The target was cytidine deaminase from Nocardia.

Target sequence: MSWRNTTPQPIQDDMDDLLDHALNLAEERLAQRGEFYPFGMAIGASGERKLIGAGTGDAQQAKAMNFEALRSMRTDIRAAAVVVDMVLPETGSNGIEVHIEHSSGLAIGVLEPYTISRGEVHPEPLEGFTAQRLIW

Starting nanobody, numbered sequentially rather than by an antibody scheme: QLQLVESGGGLVQAGGSLRLSCTASGSVFAMGWFRQGPGKEREFVASIRWYSGSTYYVDSVKGRFTISRDNAKNTLYLQMNSLKSEDTAVYYCAAADLGLYAVIAHWGKGTRVTVSS

Structure prediction before any mutation:
Amino acid sequence: MSWRNTTPQPIQDDMDDLLDHALNLAEERLAQRGEFYPFGMAIGASGERKLIGAGTGDAQQAKAMNFEALRSMRTDIRAAAVVVDMVLPETGSNGIEVHIEHSSGLAIGVLEPYTISRGEVHPEPLEGFTAQRLIW
Amino acid sequence: QLQLVESGGGLVQAGGSLRLSCTASGSVFAMGWFRQGPGKEREFVASIRWYSGSTYYVDSVKGRFTISRDNAKNTLYLQMNSLKSEDTAVYYCAAADLGLYAVIAHWGKGTRVTVSS
Repeated sequence: MSWRNTTPQPIQDDMDDLLDHALNLAEERLAQRGEFYPFGMAIGASGERKLIGAGTGDAQQAKAMNFEALRSMRTDIRAAAVVVDMVLPETGSNGIEVHIEHSSGLAIGVLEPYTISRGEVHPEPLEGFTAQRLIW
Repeated sequence: QLQLVESGGGLVQAGGSLRLSCTASGSVFAMGWFRQGPGKEREFVASIRWYSGSTYYVDSVKGRFTISRDNAKNTLYLQMNSLKSEDTAVYYCAAADLGLYAVIAHWGKGTRVTVSS
């Protein structure tokens, strides 16, 4: 059932590492400003985490530009994520959406619903889903 | 599938300290501790995000308990200082991983902590 059942441990570790740090940065920016601009993050071939701040214009354009930047780096990285702030259409609540791919071919999406009160981010349980491959 | 093995519980005097451990058999995204006191519901104590190390605590333990992990050993720790009789409970290790439809929580069998006055 879970993608974890068919995925080697080092790939799972890369996915979890990237997801964790992507969410942490988004939460920090939300706590500071109540919003964040789309960004990318990657794990280099040697294991170094890289922050990608590609994009200008509106959030949709910035999201697309982060994907393009990551595609241009795909021979130098082994895992990548694009992170966006969104409004959930079903509830009107806010959420952090993380698209994560691994060079092995794995692609998943993660949604972290959240609220903000008194400058603190209150995340809710994560939801996972299958994603399209857009980088590799 | 994921196995969680707790240890470190015991009997301790109020004001004393204990360190709980929990080893996970596989990949984790986050781990934490919950506790259930006599006649009470299970309550959250503390959690840690595995790679970033970000920590979260219930107010009643802040300043007294420290959660930490050793990524290489896949082991979670809870250092409990300045223990009070109210801390008496079975402490459960929990782990989250991410499936397609929901975060899956895995639970240990629990380790008993008894704080005597």

All structures and binding outcomes described here were computed, and none was measured.

## Round 1: A102K

Binder A102, which grazed target L126, was mutated to lysine. The calculation disfavored the mutant, and the starting design remained the incumbent. No reliable complex was predicted; a long, charged side chain may sit poorly beside that leucine.

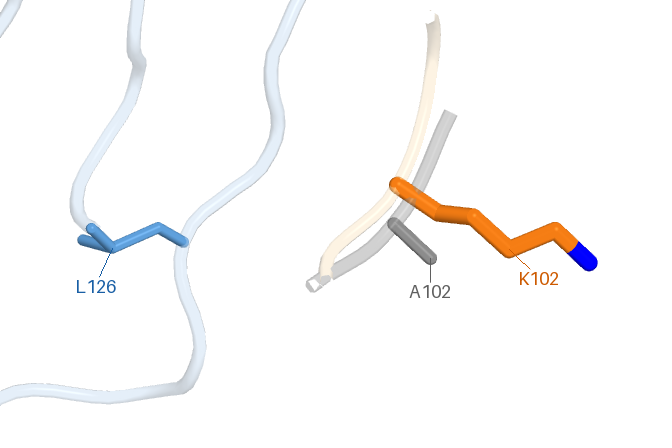
A102K near target L126, with the old side chain gray, the new one orange and target residues blue. Only one of the repeated predictions is pictured each time, with dashes for its possible hydrogen bonds; the text follows the consensus of the predictions, so the two can differ.

## Round 2: G26L+S52K

Binder G26 had no persistent contact, whereas S52 hydrogen-bonded to target D20 and rested against H21. By the model, G26L+S52K was far less likely to bind. Its placement was uncertain. Lysine may have disrupted the close fit at target D20, although the mutations were not separated.

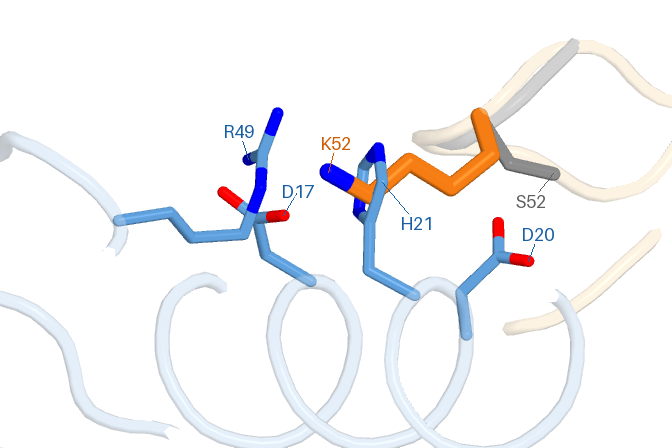
S52K superimposed on the incumbent complex, with target D17, D20, H21 and R49.

## Round 3: V28L+Y56H

Binder V28 and Y56 only brushed target D16 and E27, respectively. V28L+Y56H was neither favored nor disfavored by the calculation and was not retained. L28 kept its marginal contact, H56 made no lasting one, and binder S54 lost its hydrogen bond to target N24, suggesting that these interactions contributed little.

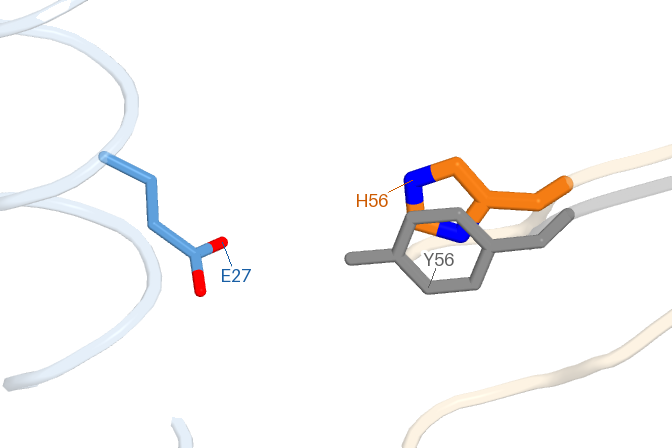
Y56H beside target E27.

## Round 4: S52T

S52T added a methyl group to the serine that engaged target D20 and H21. The calculation strongly favored this mutant, which became the incumbent. T52 preserved the backbone and side-chain hydrogen bonds to target D20 and lay against D20, H21 and N24, while binder W50 gained a backbone hydrogen bond to D20. The methyl probably improved packing against the helix without sacrificing the hydroxyl.

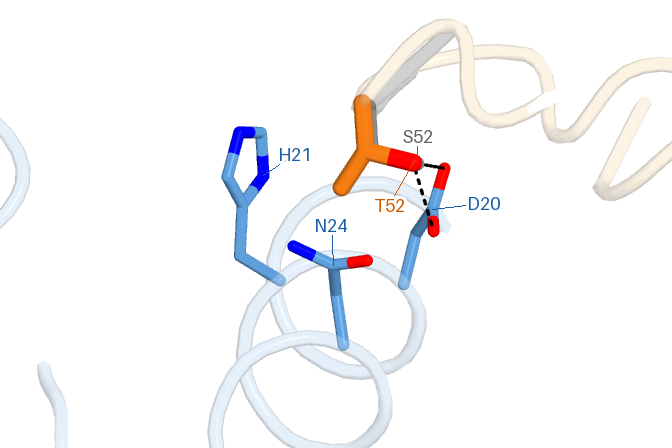
S52T with target D20, H21 and N24.

## Round 5: F29R

Arginine replaced binder F29, whose ring lay against target D16, L19, D20 and L126. The mutant was much less likely to bind, by the model, and was discarded. No dependable binding mode emerged. Despite the nearby aspartates, this position appeared to need a nonpolar ring against the two leucines.

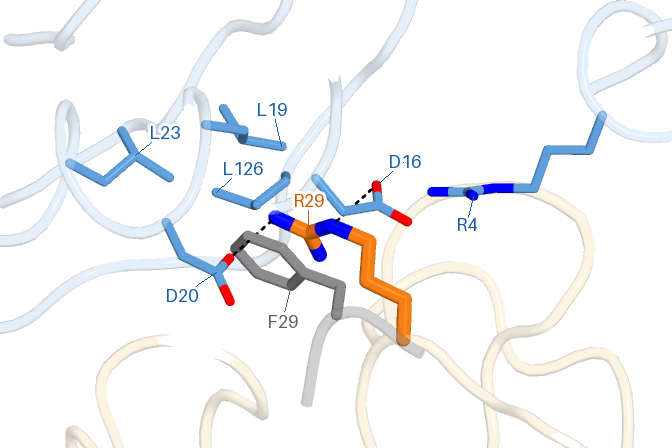
F29R among target D16, L19, D20, L23 and L126.

## Round 6: G99W+V103G

Binder G99 skimmed target S2 and W3, and V103 had no stable contact in the incumbent. Favored by the calculation, G99W+V103G was carried forward. W99 packed against target W3, M15, L19, I108 and V110 and hydrogen-bonded to D16, while binder L98 lost a backbone hydrogen bond to target W3. G103 stayed unengaged. Covering the hydrophobic patch between helices and strand plausibly explained the gain, but a contribution from V103G could not be excluded.

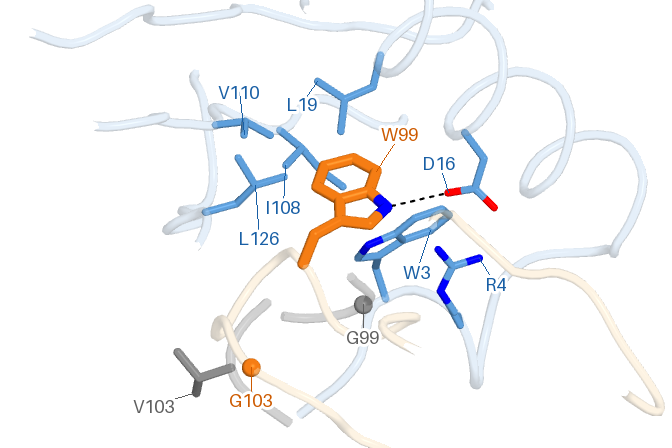
G99W+V103G, with the previous binder superimposed on the new complex, near target W3, D16, L19, I108 and V110.

## Round 7: T52H+W99Y

T52H+W99Y altered both the threonine bonded to target D20 and the tryptophan on the hydrophobic patch. The calculation heavily disfavored the pair, and the incumbent stood. The complex was too uncertain to assign contacts. Histidine may have crowded a site suited to a small hydroxyl residue, or tyrosine may have covered the patch less well.

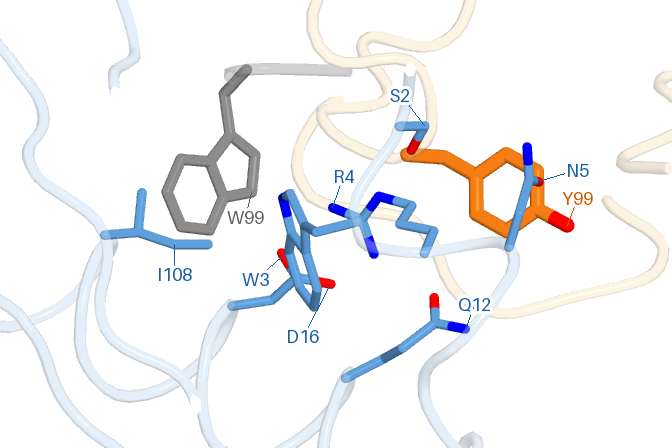
W99Y superimposed on the incumbent complex, near target S2, W3, R4, D16 and I108.

## Round 8: G26D+V28I

Binder G26 and V28 made glancing contacts with target Q9 and D16, respectively. G26D+V28I made binding less likely, by the model, and was dropped. D26 now leaned on target Q9 and I28 on R4; these added contacts did not explain the decline.

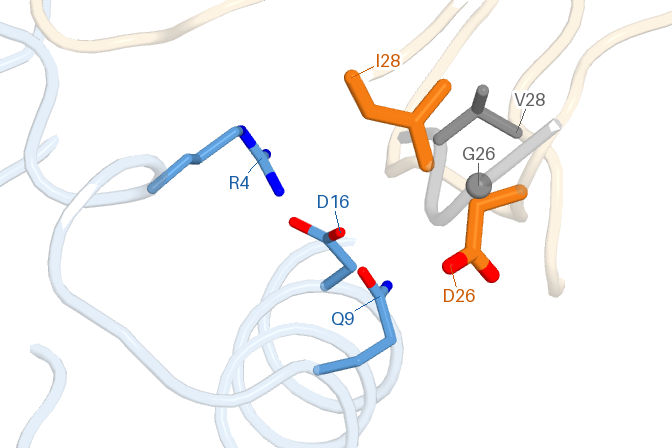
G26D+V28I with target R4, Q9 and D16.

## Round 9: Y51R

Binder Y51 lay along target D16, D17 and D20, with a backbone hydrogen bond to D20. Y51R was disfavored by the calculation and was not adopted. R51 kept those contacts and formed a salt bridge with target D13. Binder Y56 also gained a hydrogen bond to target E27, and binder K62 a salt bridge with target E120, but binder S27 lost its hydrogen bond to D13. Arginine may have competed with S27, and exposed salt bridges often repay little of their desolvation cost.

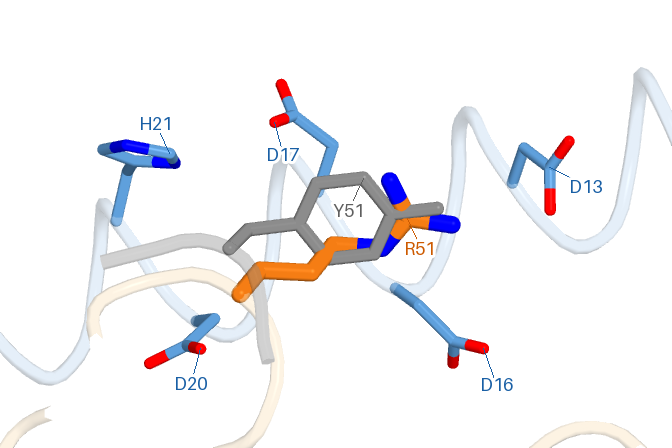
Y51R with target D13, D16, D17, D20 and H21.

## Round 10: F29K+W99Y

Binder F29 contacted target D16, L19, D20 and L126, and W99 covered the adjoining hydrophobic patch. With F29K+W99Y, modelled binding became far less likely, so both original residues stayed. The mutant could not be placed reliably. As with F29R, a charge against the leucines was a plausible cause, though the share of W99Y was unknown.

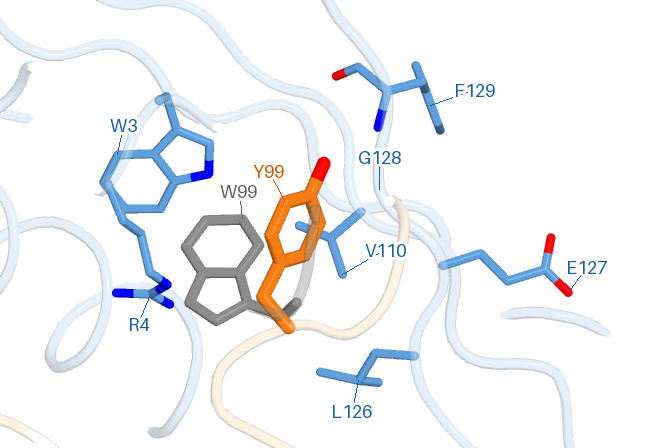
W99Y near target W3, R4, V110 and L126 through F129.

## Round 11: F29Y

F29Y added only a hydroxyl to the ring that met target D16, L19, D20 and L126. The calculation strongly disfavored it, and F29 was kept. No well-defined complex resulted, suggesting that the site lacked room or a suitable partner for a polar group at the ring tip.

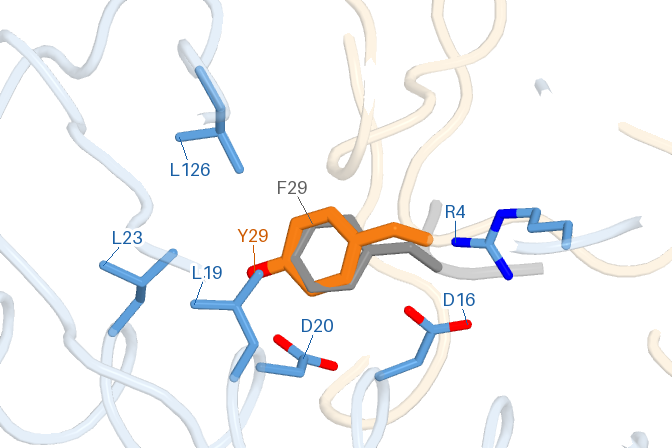
F29Y among target D16, L19, D20, L23 and L126.

## Round 12: S27D+D97Q

Binder S27 hydrogen-bonded to target Q9 and D13, while D97 lightly contacted target S2 and R4. By the model, S27D+D97Q was much less likely to bind than the incumbent, which remained. Its contacts were unresolved. Electrostatics offered an explanation for either mutation: one put a negative charge near target D13, and the other removed one near R4.

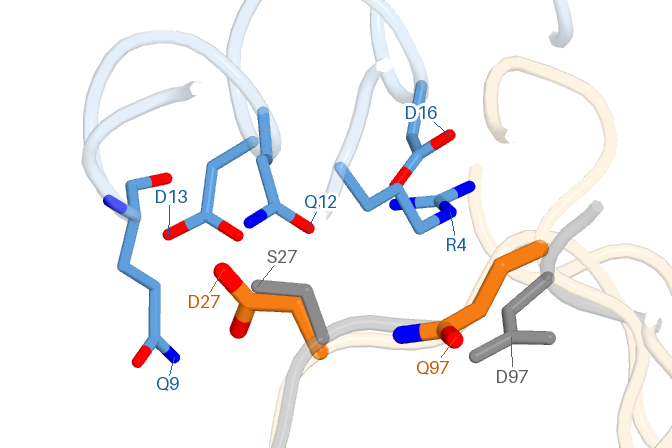
S27D+D97Q superimposed on the incumbent complex, with target R4, Q9, Q12, D13 and D16.

## Round 13: Y51N+Y101L

Binder Y51 covered target D16, D17 and D20, whereas Y101 scarcely reached target M1. Y51N+Y101L was sharply disfavored by the calculation and set aside. The prediction gave no trustworthy arrangement. Loss of the broad Y51 contact seemed the likelier cause, although neither mutation was tested alone.

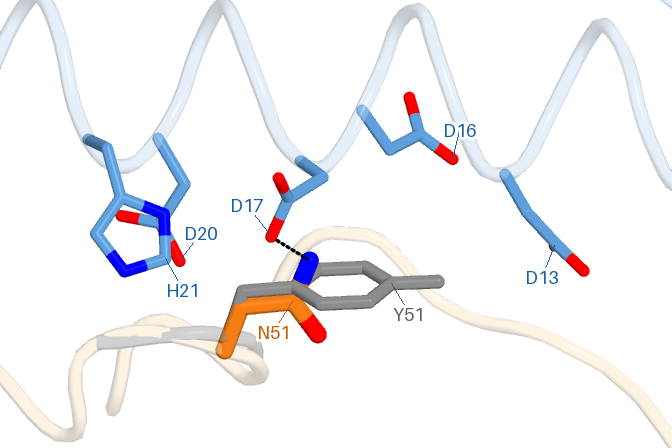
Y51N with target D13, D16, D17, D20 and H21.

## Round 14: L98Y+Y101R

Binder L98 had no sustained contact, and Y101 only grazed target M1. L98Y+Y101R was more likely to bind, by the model, and became the incumbent. Y98 settled against target W3, L19, I108, V110 and L126, hydrogen-bonded to D16, and formed a backbone-to-backbone hydrogen bond with G128. It thus took up several contacts previously made by binder W99. R101 made no lasting contact, so tyrosine was the probable, though unisolated, source of the gain.

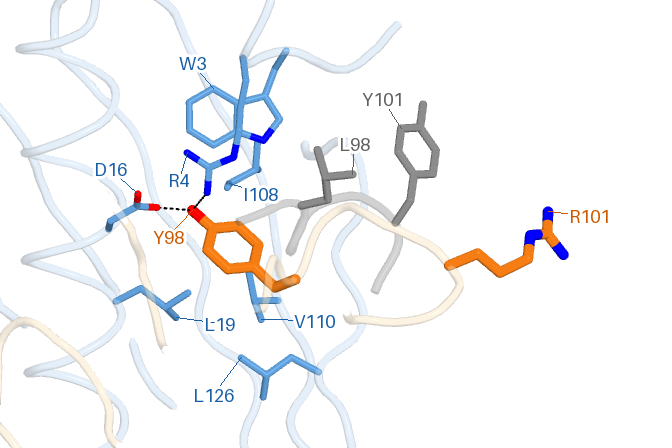
L98Y+Y101R, with the previous binder superimposed on the new complex, near target W3, D16, L19, I108, V110 and L126.

## Round 15: Y51R

Y51R was repeated in the new incumbent, where the tyrosine still lay along target D16, D17 and D20. The model found binding about equally likely, and Y51 was retained. R51 formed salt bridges with target D13 and D17, but binder S27 lost its hydrogen bond to D13, and binder R49 its salt bridge with D20. Gains and losses apparently cancelled.

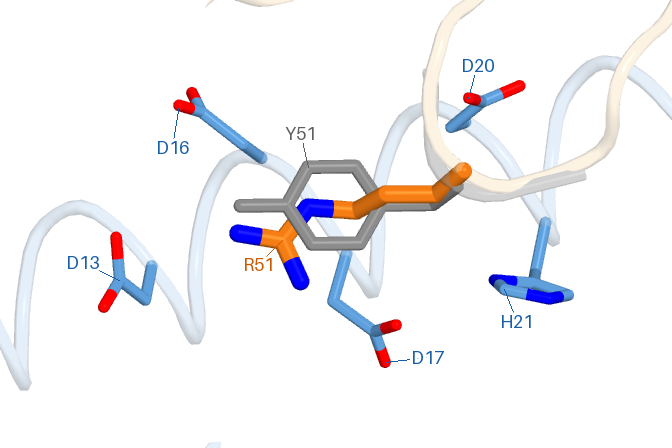
Y51R beside target D13, D16, D17, D20 and H21.

## Round 16: F29S

F29S removed the ring contacting target D16, L19, D20 and L126. The calculation strongly disfavored the mutant, leaving the incumbent in place. No clear binding geometry was obtained; serine was presumably too small and polar to cover the leucines.

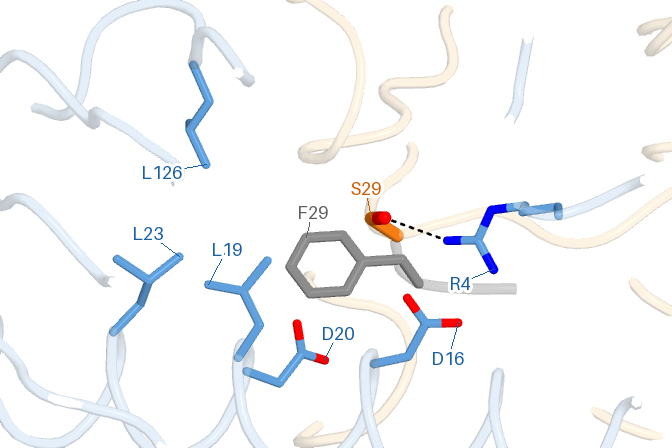
F29S among target D16, L19, D20, L23 and L126.

## Round 17: F29S+Y51N

F29S+Y51N replaced two binder rings that both rested on target D16 and D20. This mutant was far less likely to bind, by the model, and was not kept. Its position on the target was uncertain. F29S alone had already caused a large decline, so the effect of Y51N could not be distinguished.

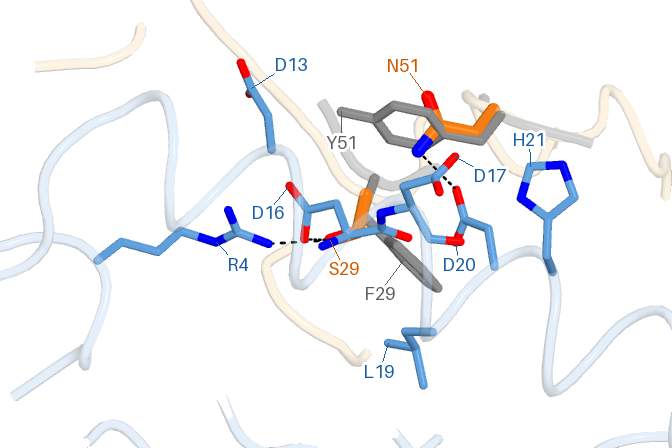
F29S+Y51N near target D13, D16, D17, L19, D20 and H21.

## Final design and target preferences

The best design carried S52T+L98Y+G99W+Y101R+V103G. The calculation strongly favored it over the starting nanobody and predicted its interface with confidence.

Final sequence: QLQLVESGGGLVQAGGSLRLSCTASGSVFAMGWFRQGPGKEREFVASIRWYTGSTYYVDSVKGRFTISRDNAKNTLYLQMNSLKSEDTAVYYCAAADYWLRAGIAHWGKGTRVTVSS

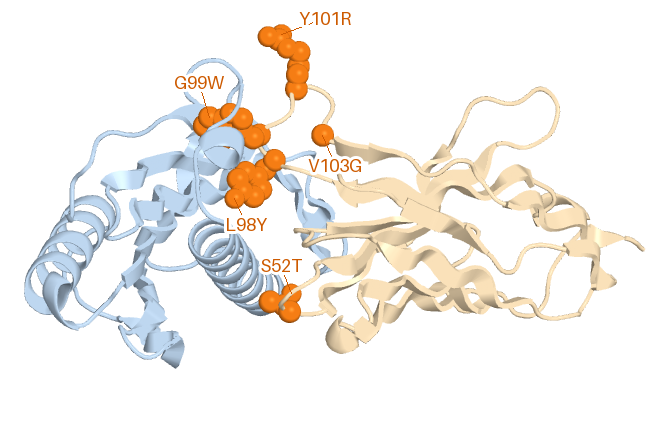
The whole final complex, with the target pale blue, the binder pale orange and the mutated side chains as orange spheres.

Along the target helix bearing D20, the predictions favored phenylalanine at binder position 29, against target L19 and L126, and threonine at 52, combining hydrogen bonds to D20 with close packing. Tyrosine at 51 was not bettered. On the target's hydrophobic patch, they favored designs with large aromatics at 98 and 99, each introduced alongside another mutation. In the final model, Y98 covered target W3, L19, I108, V110 and L126, and W99 had shifted to S2, W3, I108, G128 and F129. Polar support came from binder S27 with target D13, binder R49 with target D20, E27 and E112, and binder D97 with target R4.

The predictions argued against charged or polar replacements at binder position 29, even tyrosine. On the weaker evidence of paired mutations, they also argued against bulky residues at 52, asparagine at 51, tyrosine at 99, and placing an acid at 27 while removing the one at 97. Extra salt bridges from arginine at 51 displaced existing bonds and brought no predicted benefit.